Scientist: The target is an M10 family metallopeptidase C-terminal domain-containing protein from unclassified Arsenophonus.

Target sequence: MRTGPVERNIFVYLSFEDSKSSAPDRIMDFQTGEDKIDLSCLNKILYDNYSGQHILNFVNDFDRKPGEMKIIYDPVSHWSRLLINTNNDDISDFAIDIYGYVNKFTDFILNQ

Starting nanobody, numbered sequentially: EVQLVESGGGLVQAGGSLRLSCVASGITIKYNILAWYRQPPGNERDWVATIVGDYTQYADSVKGRFTVSRDNAKNTLYLQMNSLEPEDTATYYCWDLENEIWGQGTLVTVSS

Backbone model:
């Protein structure tokens, strides 16, 4: 539970190793519209690794392209899971577990 | 292919206990967000409990009586139900957030 003045948190990920799907980071108490998830460093790593051919982008279904992202939210338990595919298969290898709704259009920082 | 199979349901007298199991295949339960739901006869599915890593969360109606846990070696999710009452009568389902997949359900009947 947050106390004191309302504040905006930015959750920064610097490497794809920061939150592997085998041990996802867990963000408690995410406030949509206030908090941000900063993936801009990951986006640059992906861009550089694939010679500018791939960037992070939200998709409905993975199609074996590095940079594909999905976010899934359960409104009953209030848990979200962000999934990122970092290679050429359909299996995400980066994930974040988030307590709260995350708006894919407003709550991410993808570019610096 | 991801599959969830519930078992352990049956008839039990009020005040009794029962332990449900959900055996998973195609996922490793240690890494996934999993939940128990129940559907009382003639009613909609209600959320019961969720497990996220080592974090557990319960509906108010079952808190203190039900415990969700997992055995990673057996890839099995459990629901320990104590102090059962007739209103706990329902088909119990396990659910996986990432794949949005339900098990087939196991019926629990609590007689007065």
């Amino acid at each position: 539970m947050r106390t004191g003045p309302v504040e905006r948190n930015i959750f920064v990920y610097l490497s794809f190793e920061d939150s592997k799907s085998s041990a996802p980071d867990r963000i408690m108490d995410f406030q949509t519209g206030e908090d941000k998830i900063d993936l801009s460093c990951l986006n640059k790593i992906l861009y550089d690794n694939y010679s500018g051919q791939h960037i992070l982008n939200f998709v409905n279904d993975f199609d074996r392209k590095p940079g594909e992202m999905k976010i899934i939210y359960d409104p009953v338990s209030h848990w979200s899971r962000l999934l990122i595919n970092t290679n050429n298969d359909d299996i995400s290898d980066f994930a974040i577990d988030i307590y709260g709704y995350v708006n894919k259009f407003t709550d991410f920082i993808l570019n610096q | 292919e991801v599959q969830l199979v519930e078992s352990g349901g049956g008839l039990v007298q009020a005040g009794g206990s029962l332990r449900l199991s959900c055996v998973a295949s195609g996922i490793t339960i240690k890494y996934n967000i999993l939940a128990w739901y129940r559907q009382p006869p003639g009613n909609e599915r209600d959320w019961v409990a969720t497990i996220v890593g080592d974090y557990t969360q319960y509906a108010d109606s079952v808190k203190g009586r039900f415990t969700v846990s997992r055995d990673n070696a057996k890839n099995t999710l459990y629901l320990q139900m104590n102090s059962l009452e007739p209103e706990d009568t329902a088909t119990y389902y396990c659910w996986d957030l990432e794949n949005e997949i339900w098990g087939q359900g196991t019926l629990v009947t609590v007689s007065s």

Colleague: All structures and effects here come from computed predictions, not measurements.

Scientist: Could changing the binder's tyrosine 31 to phenylalanine, glycine 53 to asparagine and leucine 97 to isoleucine weaken the interaction?

Colleague: Yes, it likely weakens it greatly, and no reliable complex emerges. In the starting design, Leu97 in CDR3 rests against the target's Ile72, Asp74 and Trp79, while Tyr31 meets target Ser22 and Gly53 grazes target Arg26. Isoleucine branches closer to the backbone and may fit poorly, but any of these substitutions could be responsible.

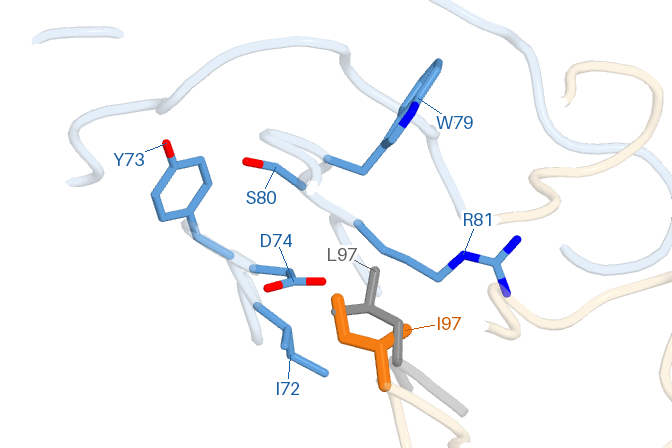
Leucine 97 to isoleucine near target Ile72, Asp74 and Trp79, with the old side chain gray, the new one orange and target residues blue. Dashes in these pictures mark polar contacts in a single prediction; the text follows the consensus of the predictions, so the two can differ.

Scientist: Would asparagine 32 to histidine, valine 52 to isoleucine and leucine 97 to alanine hurt how this binder sticks?

Colleague: Yes, they're predicted to hurt badly, leaving its placement uncertain. Asn32 only brushes target Arg81, but Val52 in CDR2 sits against target Trp79 and Asp97, and its backbone hydrogen-bonds to target Arg26. Isoleucine might crowd that spot, while alanine removes most of Leu97's nonpolar surface.

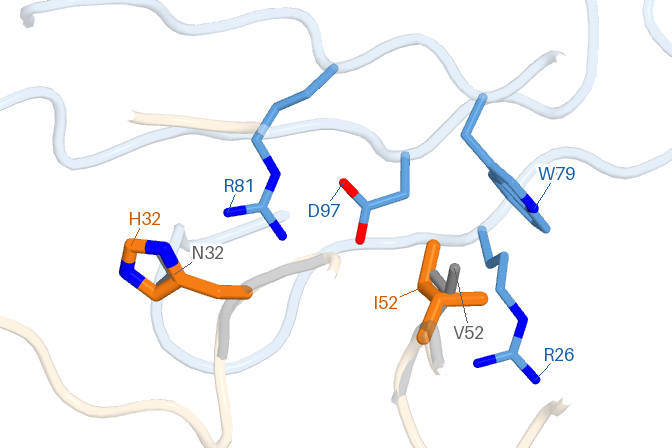
Valine 52 to isoleucine and asparagine 32 to histidine, overlaid on the earlier pose near target Arg26, Trp79, Arg81 and Asp97.

Scientist: Valine 52 to serine alone would impair recognition of the target. True?

Colleague: True, predicted recognition is severely impaired, with no dependable binding arrangement. Serine could still offer a backbone hydrogen bond to target Arg26, so the likelier loss is valine's nonpolar contact with target Trp79.

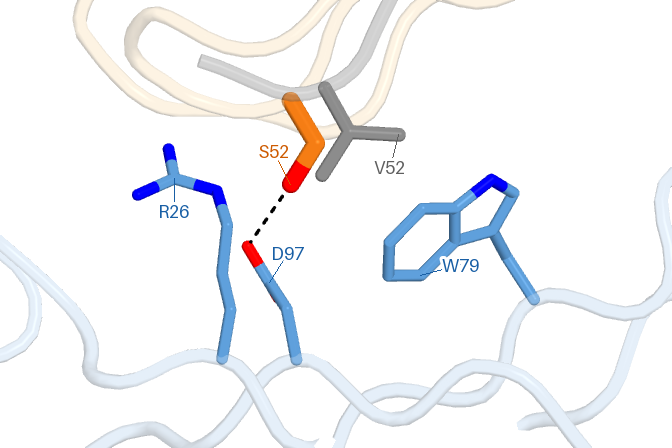
Valine 52 to serine beside target Arg26, Trp79 and Asp97.

Scientist: Does glutamate 100 to glutamine gain or lose affinity compared with the best design so far?

Colleague: Neither; predicted affinity is conserved. Glu100 in CDR3 leans on target Ile72, and glutamine touches it more lightly. The charge has no salt-bridge partner there, which may be why it is dispensable. We keep the starting design.

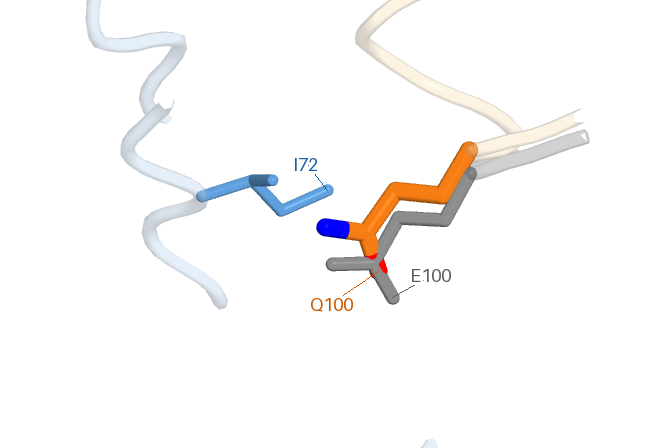
Glutamate 100 to glutamine beside target Ile72.

Scientist: I need a binder at least as good as the best design so far. Does one with tyrosine 31 to asparagine, asparagine 32 to aspartate and glutamate 98 to asparagine clear that bar?

Colleague: No, it is predicted to fall far short, without a trustworthy pose. Positions 31 and 32 in CDR1 adjoin target Arg81, and Glu98 in CDR3 forms a salt bridge with it while touching target Leu83. Shorter, neutral asparagine cannot keep that bridge, a plausible but unisolated cause.

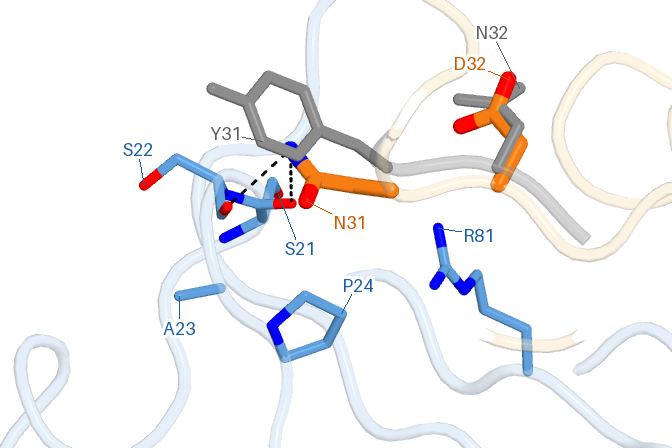
Tyrosine 31 to asparagine and asparagine 32 to aspartate near target Ser22 and Arg81.

Scientist: Could asparagine 32 to glycine, tyrosine 55 to leucine and glutamate 100 to glutamine weaken the interaction?

Colleague: Unlikely; they should strengthen it, and all three carry forward in the best design so far. Leu55 in CDR2 covers target Met28 and Trp79 as tyrosine did, and its aliphatic side chain may suit that greasy patch. Gly32 still skims target Arg81, Gln100 meets target Ile72, and the binder's Ile33 now reaches target Trp79. Glutamine alone made little difference, hinting at position 32 or 55.

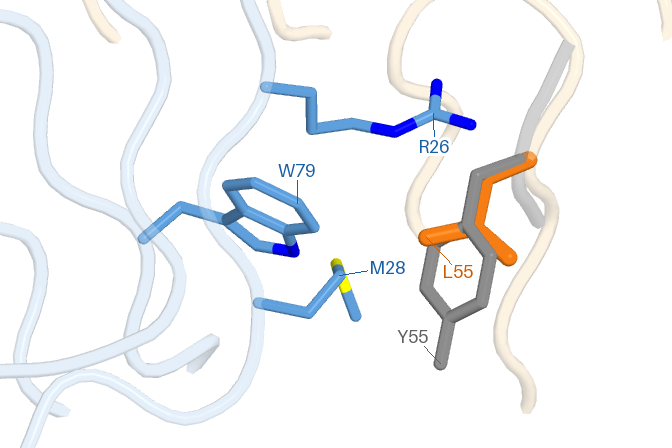
Tyrosine 55 to leucine beside target Arg26, Met28 and Trp79.

Scientist: Would tyrosine 31 to phenylalanine, glycine 32 to glutamine and leucine 55 to phenylalanine hurt binding?

Colleague: No, likely no real effect, so we don't adopt them. Phe31 extends its contact from target Ser22 to Ala23 and Pro24, Gln32 hydrogen-bonds to target Arg81, and Phe55 stays on target Met28 and Trp79. The extra contacts bring no net gain. Phenylalanine 31 is tolerated here, which shifts suspicion in the first step toward positions 53 and 97.

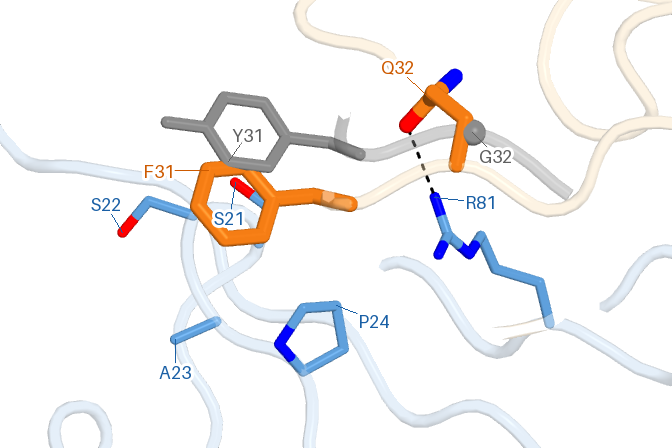
Tyrosine 31 to phenylalanine and glycine 32 to glutamine near target Ser22, Ala23, Pro24 and Arg81.

Scientist: Glycine 32 to aspartate, leucine 55 to tyrosine and glutamine 100 to glutamate would impair recognition. True?

Colleague: True, predicted recognition is impaired. Yet Asp32 gains a salt bridge with target Arg81, Tyr55 touches target Arg26 as well as Met28 and Trp79, and Glu100 stays on target Ile72. Those contacts don't explain the decline. Two of the substitutions undo changes from the earlier improvement, so the result is consistent with a preference for leucine at 55, without proving it.

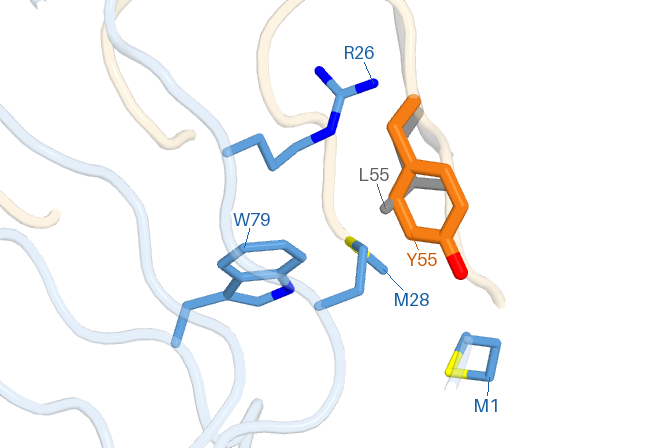
Leucine 55 to tyrosine beside target Arg26, Met28 and Trp79.

Scientist: Does leucine 97 to phenylalanine gain or lose affinity against the best design so far?

Colleague: It loses a great deal of predicted affinity, and the binder has no convincing placement. Leucine fits among target Ile72, Asp74 and Trp79. Phenylalanine is also hydrophobic, but larger and flatter, so this site probably selects for shape as well as greasiness.

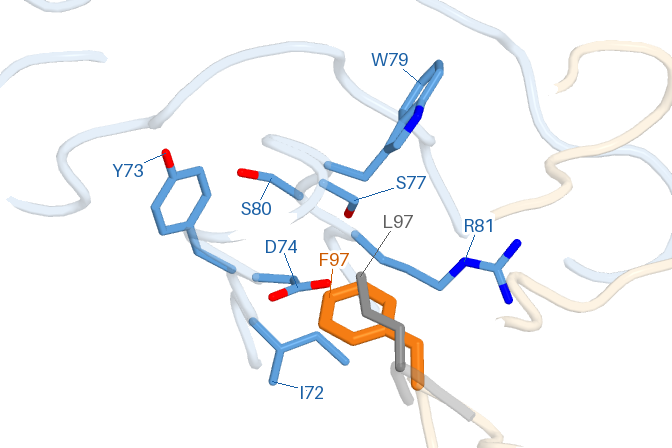
Leucine 97 to phenylalanine among target Ile72, Asp74 and Trp79.

Scientist: Does a variant with glycine 32 to serine, isoleucine 33 to threonine and glutamate 98 to serine at least match the best design so far?

Colleague: No, the prediction puts it far below. Ile33 in CDR1 lies against target Trp79, Arg81 and Asp97; threonine hydrogen-bonds to the latter two but loses the tryptophan. Ser98 trades the salt bridge to target Arg81 for a hydrogen bond and leaves target Leu83, while Ser32 remains peripheral. The new hydrogen bonds apparently cannot replace the lost packing and charge pairing.

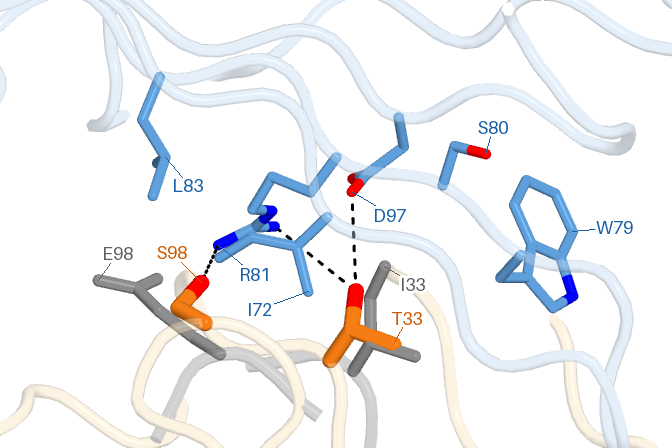
Isoleucine 33 to threonine and glutamate 98 to serine near target Trp79, Arg81, Leu83 and Asp97.

Scientist: Could isoleucine 33 to tyrosine, leucine 97 to lysine and glutamate 98 to isoleucine weaken the interaction?

Colleague: Yes, it likely weakens drastically, and the complex cannot be modelled reliably. Tyrosine adds bulk where Ile33 meets target Trp79, lysine puts a charge into Leu97's largely nonpolar site, and isoleucine cannot pair with target Arg81 as Glu98 does. Any could be enough.

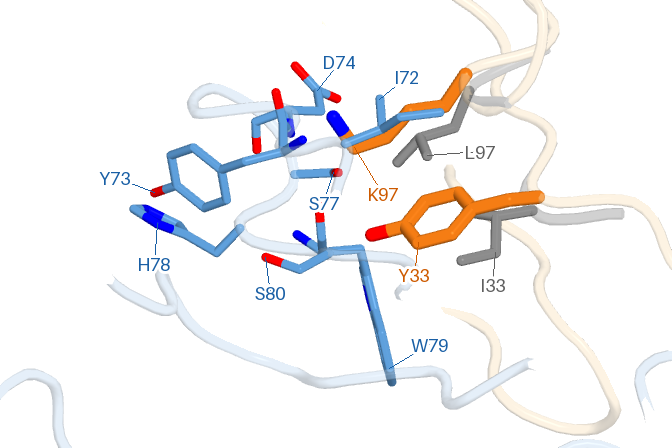
Leucine 97 to lysine and isoleucine 33 to tyrosine, overlaid on the earlier pose near target Ile72, Asp74 and Trp79.

Scientist: Would tyrosine 31 to alanine hurt how the binder sticks?

Colleague: No, it should help, actually, and Ala31 joins the best design so far. Like tyrosine, it touches target Ser22 and hydrogen-bonds to target Arg81 through its backbone. The ring therefore seems unnecessary, though the unchanged contacts don't reveal why removing it helps.

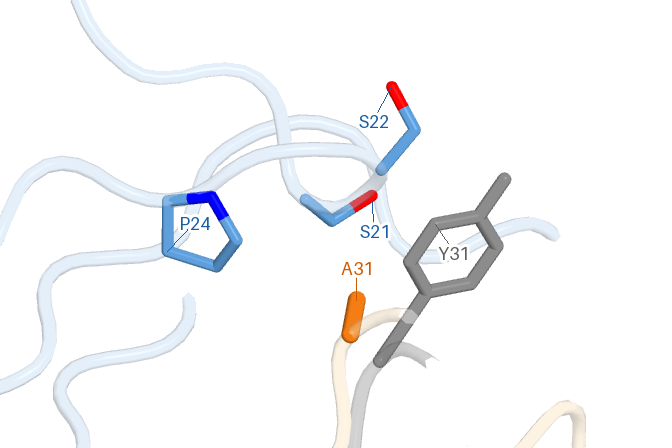
Tyrosine 31 to alanine beside target Ser21, Ser22 and Pro24.

Scientist: Alanine 31 to glycine, glycine 32 to serine and glutamate 98 to serine would impair recognition. True?

Colleague: True, predicted recognition suffers greatly. Gly31 keeps the backbone bond to target Arg81 but loses target Ser22, and Ser32 hardly engages. Ser98 again gives up the salt bridge and target Leu83. Both serines also appeared in an earlier large decline; the contacts point more toward position 98, though neither is tested alone.

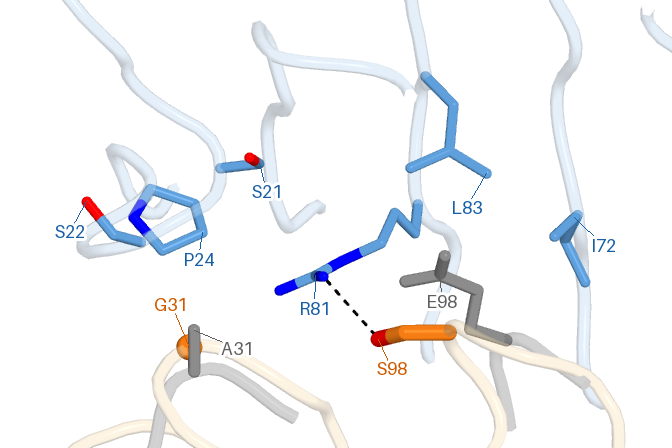
Alanine 31 to glycine and glutamate 98 to serine near target Ser22, Arg81 and Leu83.

Scientist: Do glycine 32 to valine, isoleucine 33 to leucine and valine 52 to isoleucine gain or lose affinity?

Colleague: They lose predicted affinity heavily, with no credible docking. Ile33 and Val52 both press against target Trp79 and Asp97, where even modest reshaping might spoil the fit. Valine also restricts the backbone at position 32 far more than glycine does. We can't separate these effects.

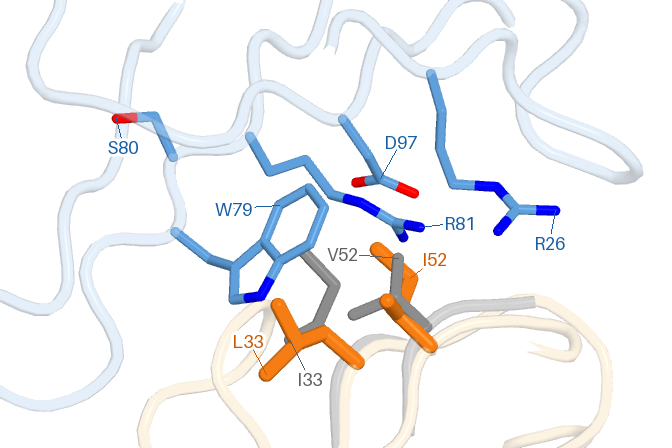
Valine 52 to isoleucine and isoleucine 33 to leucine near target Arg26, Trp79, Arg81 and Asp97.

Scientist: Does a variant with lysine 30 to glutamate, glycine 32 to glutamate and tryptophan 95 to tyrosine reach the bar set by the best design so far?

Colleague: Yes, it is predicted to surpass it, and all three carry forward. Glu32 forms a salt bridge with target Arg81, which glycine only skimmed. Position 30 makes no lasting target contact either way, and Tyr95 in CDR3 touches target Asp74 more lightly than tryptophan did. The bridge is a tempting explanation, but Asp32 also made one in a variant that fared worse, so the credit stays with the combination.

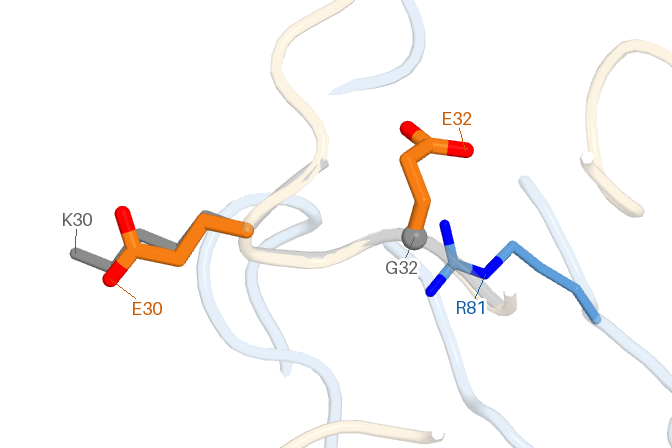
Glycine 32 to glutamate and lysine 30 to glutamate, with target Arg81.

Scientist: Could isoleucine 33 to leucine, threonine 50 to histidine and leucine 55 to phenylalanine weaken the interaction?

Colleague: Yes, it likely weakens sharply, and the pose becomes uncertain. Thr50 in CDR2 lies at the edge of target Ser77 and Trp79, where histidine may be too bulky. Leu33, in place of the isoleucine against target Trp79, features in a second large loss. Phe55 was tolerated earlier, making it less suspect.

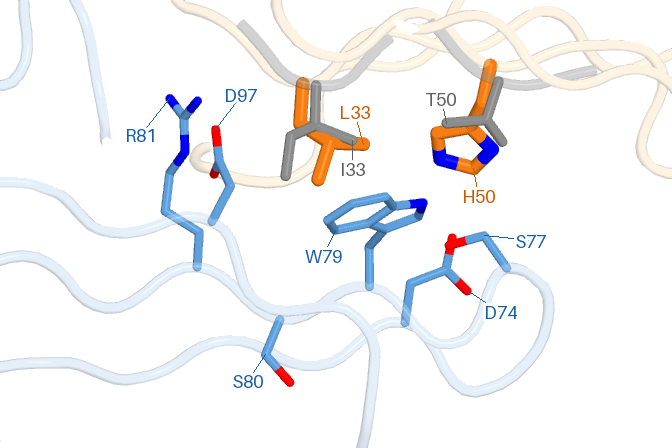
Isoleucine 33 to leucine and threonine 50 to histidine near target Ser77, Trp79, Arg81 and Asp97.

Scientist: Which design is best overall?

Colleague: The one with Glu30, Ala31, Glu32, Leu55, Tyr95 and Gln100. It is predicted to bind far better than the start, with a confidently modelled interface.

Final sequence: EVQLVESGGGLVQAGGSLRLSCVASGITIEAEILAWYRQPPGNERDWVATIVGDLTQYADSVKGRFTVSRDNAKNTLYLQMNSLEPEDTATYYCYDLENQIWGQGTLVTVSS

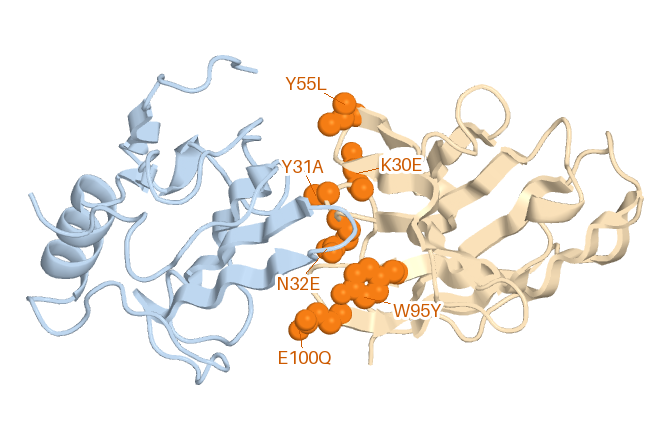
The final complex, with the target pale blue, the binder pale orange and side chains that differ from the start as orange spheres.

Scientist: What does this target want from a binder?

Colleague: The predictions favor closely fitting aliphatic side chains around target Trp79: the binder's Ile33, Val52, Leu55 and Leu97. Near target Arg81 they favor Glu98, alongside Glu32 and a small Ala31 that bonds through its backbone. The binder's Asp54 pairs with target Arg26, Gln57 hydrogen-bonds to target Trp79, and framework Tyr37 and Trp47 meet target Asp74 and Val76, though no step tests those four.

Positions 31, 32, 55 and 100 offer room for variation. The predictions argue most directly against serine at 52 and phenylalanine at 97. Every variant altering 33 or 98 also fares much worse, though always with other substitutions present. Avoid trading that nonpolar fit or the Glu98 salt bridge for small polar side chains, even when they add hydrogen bonds.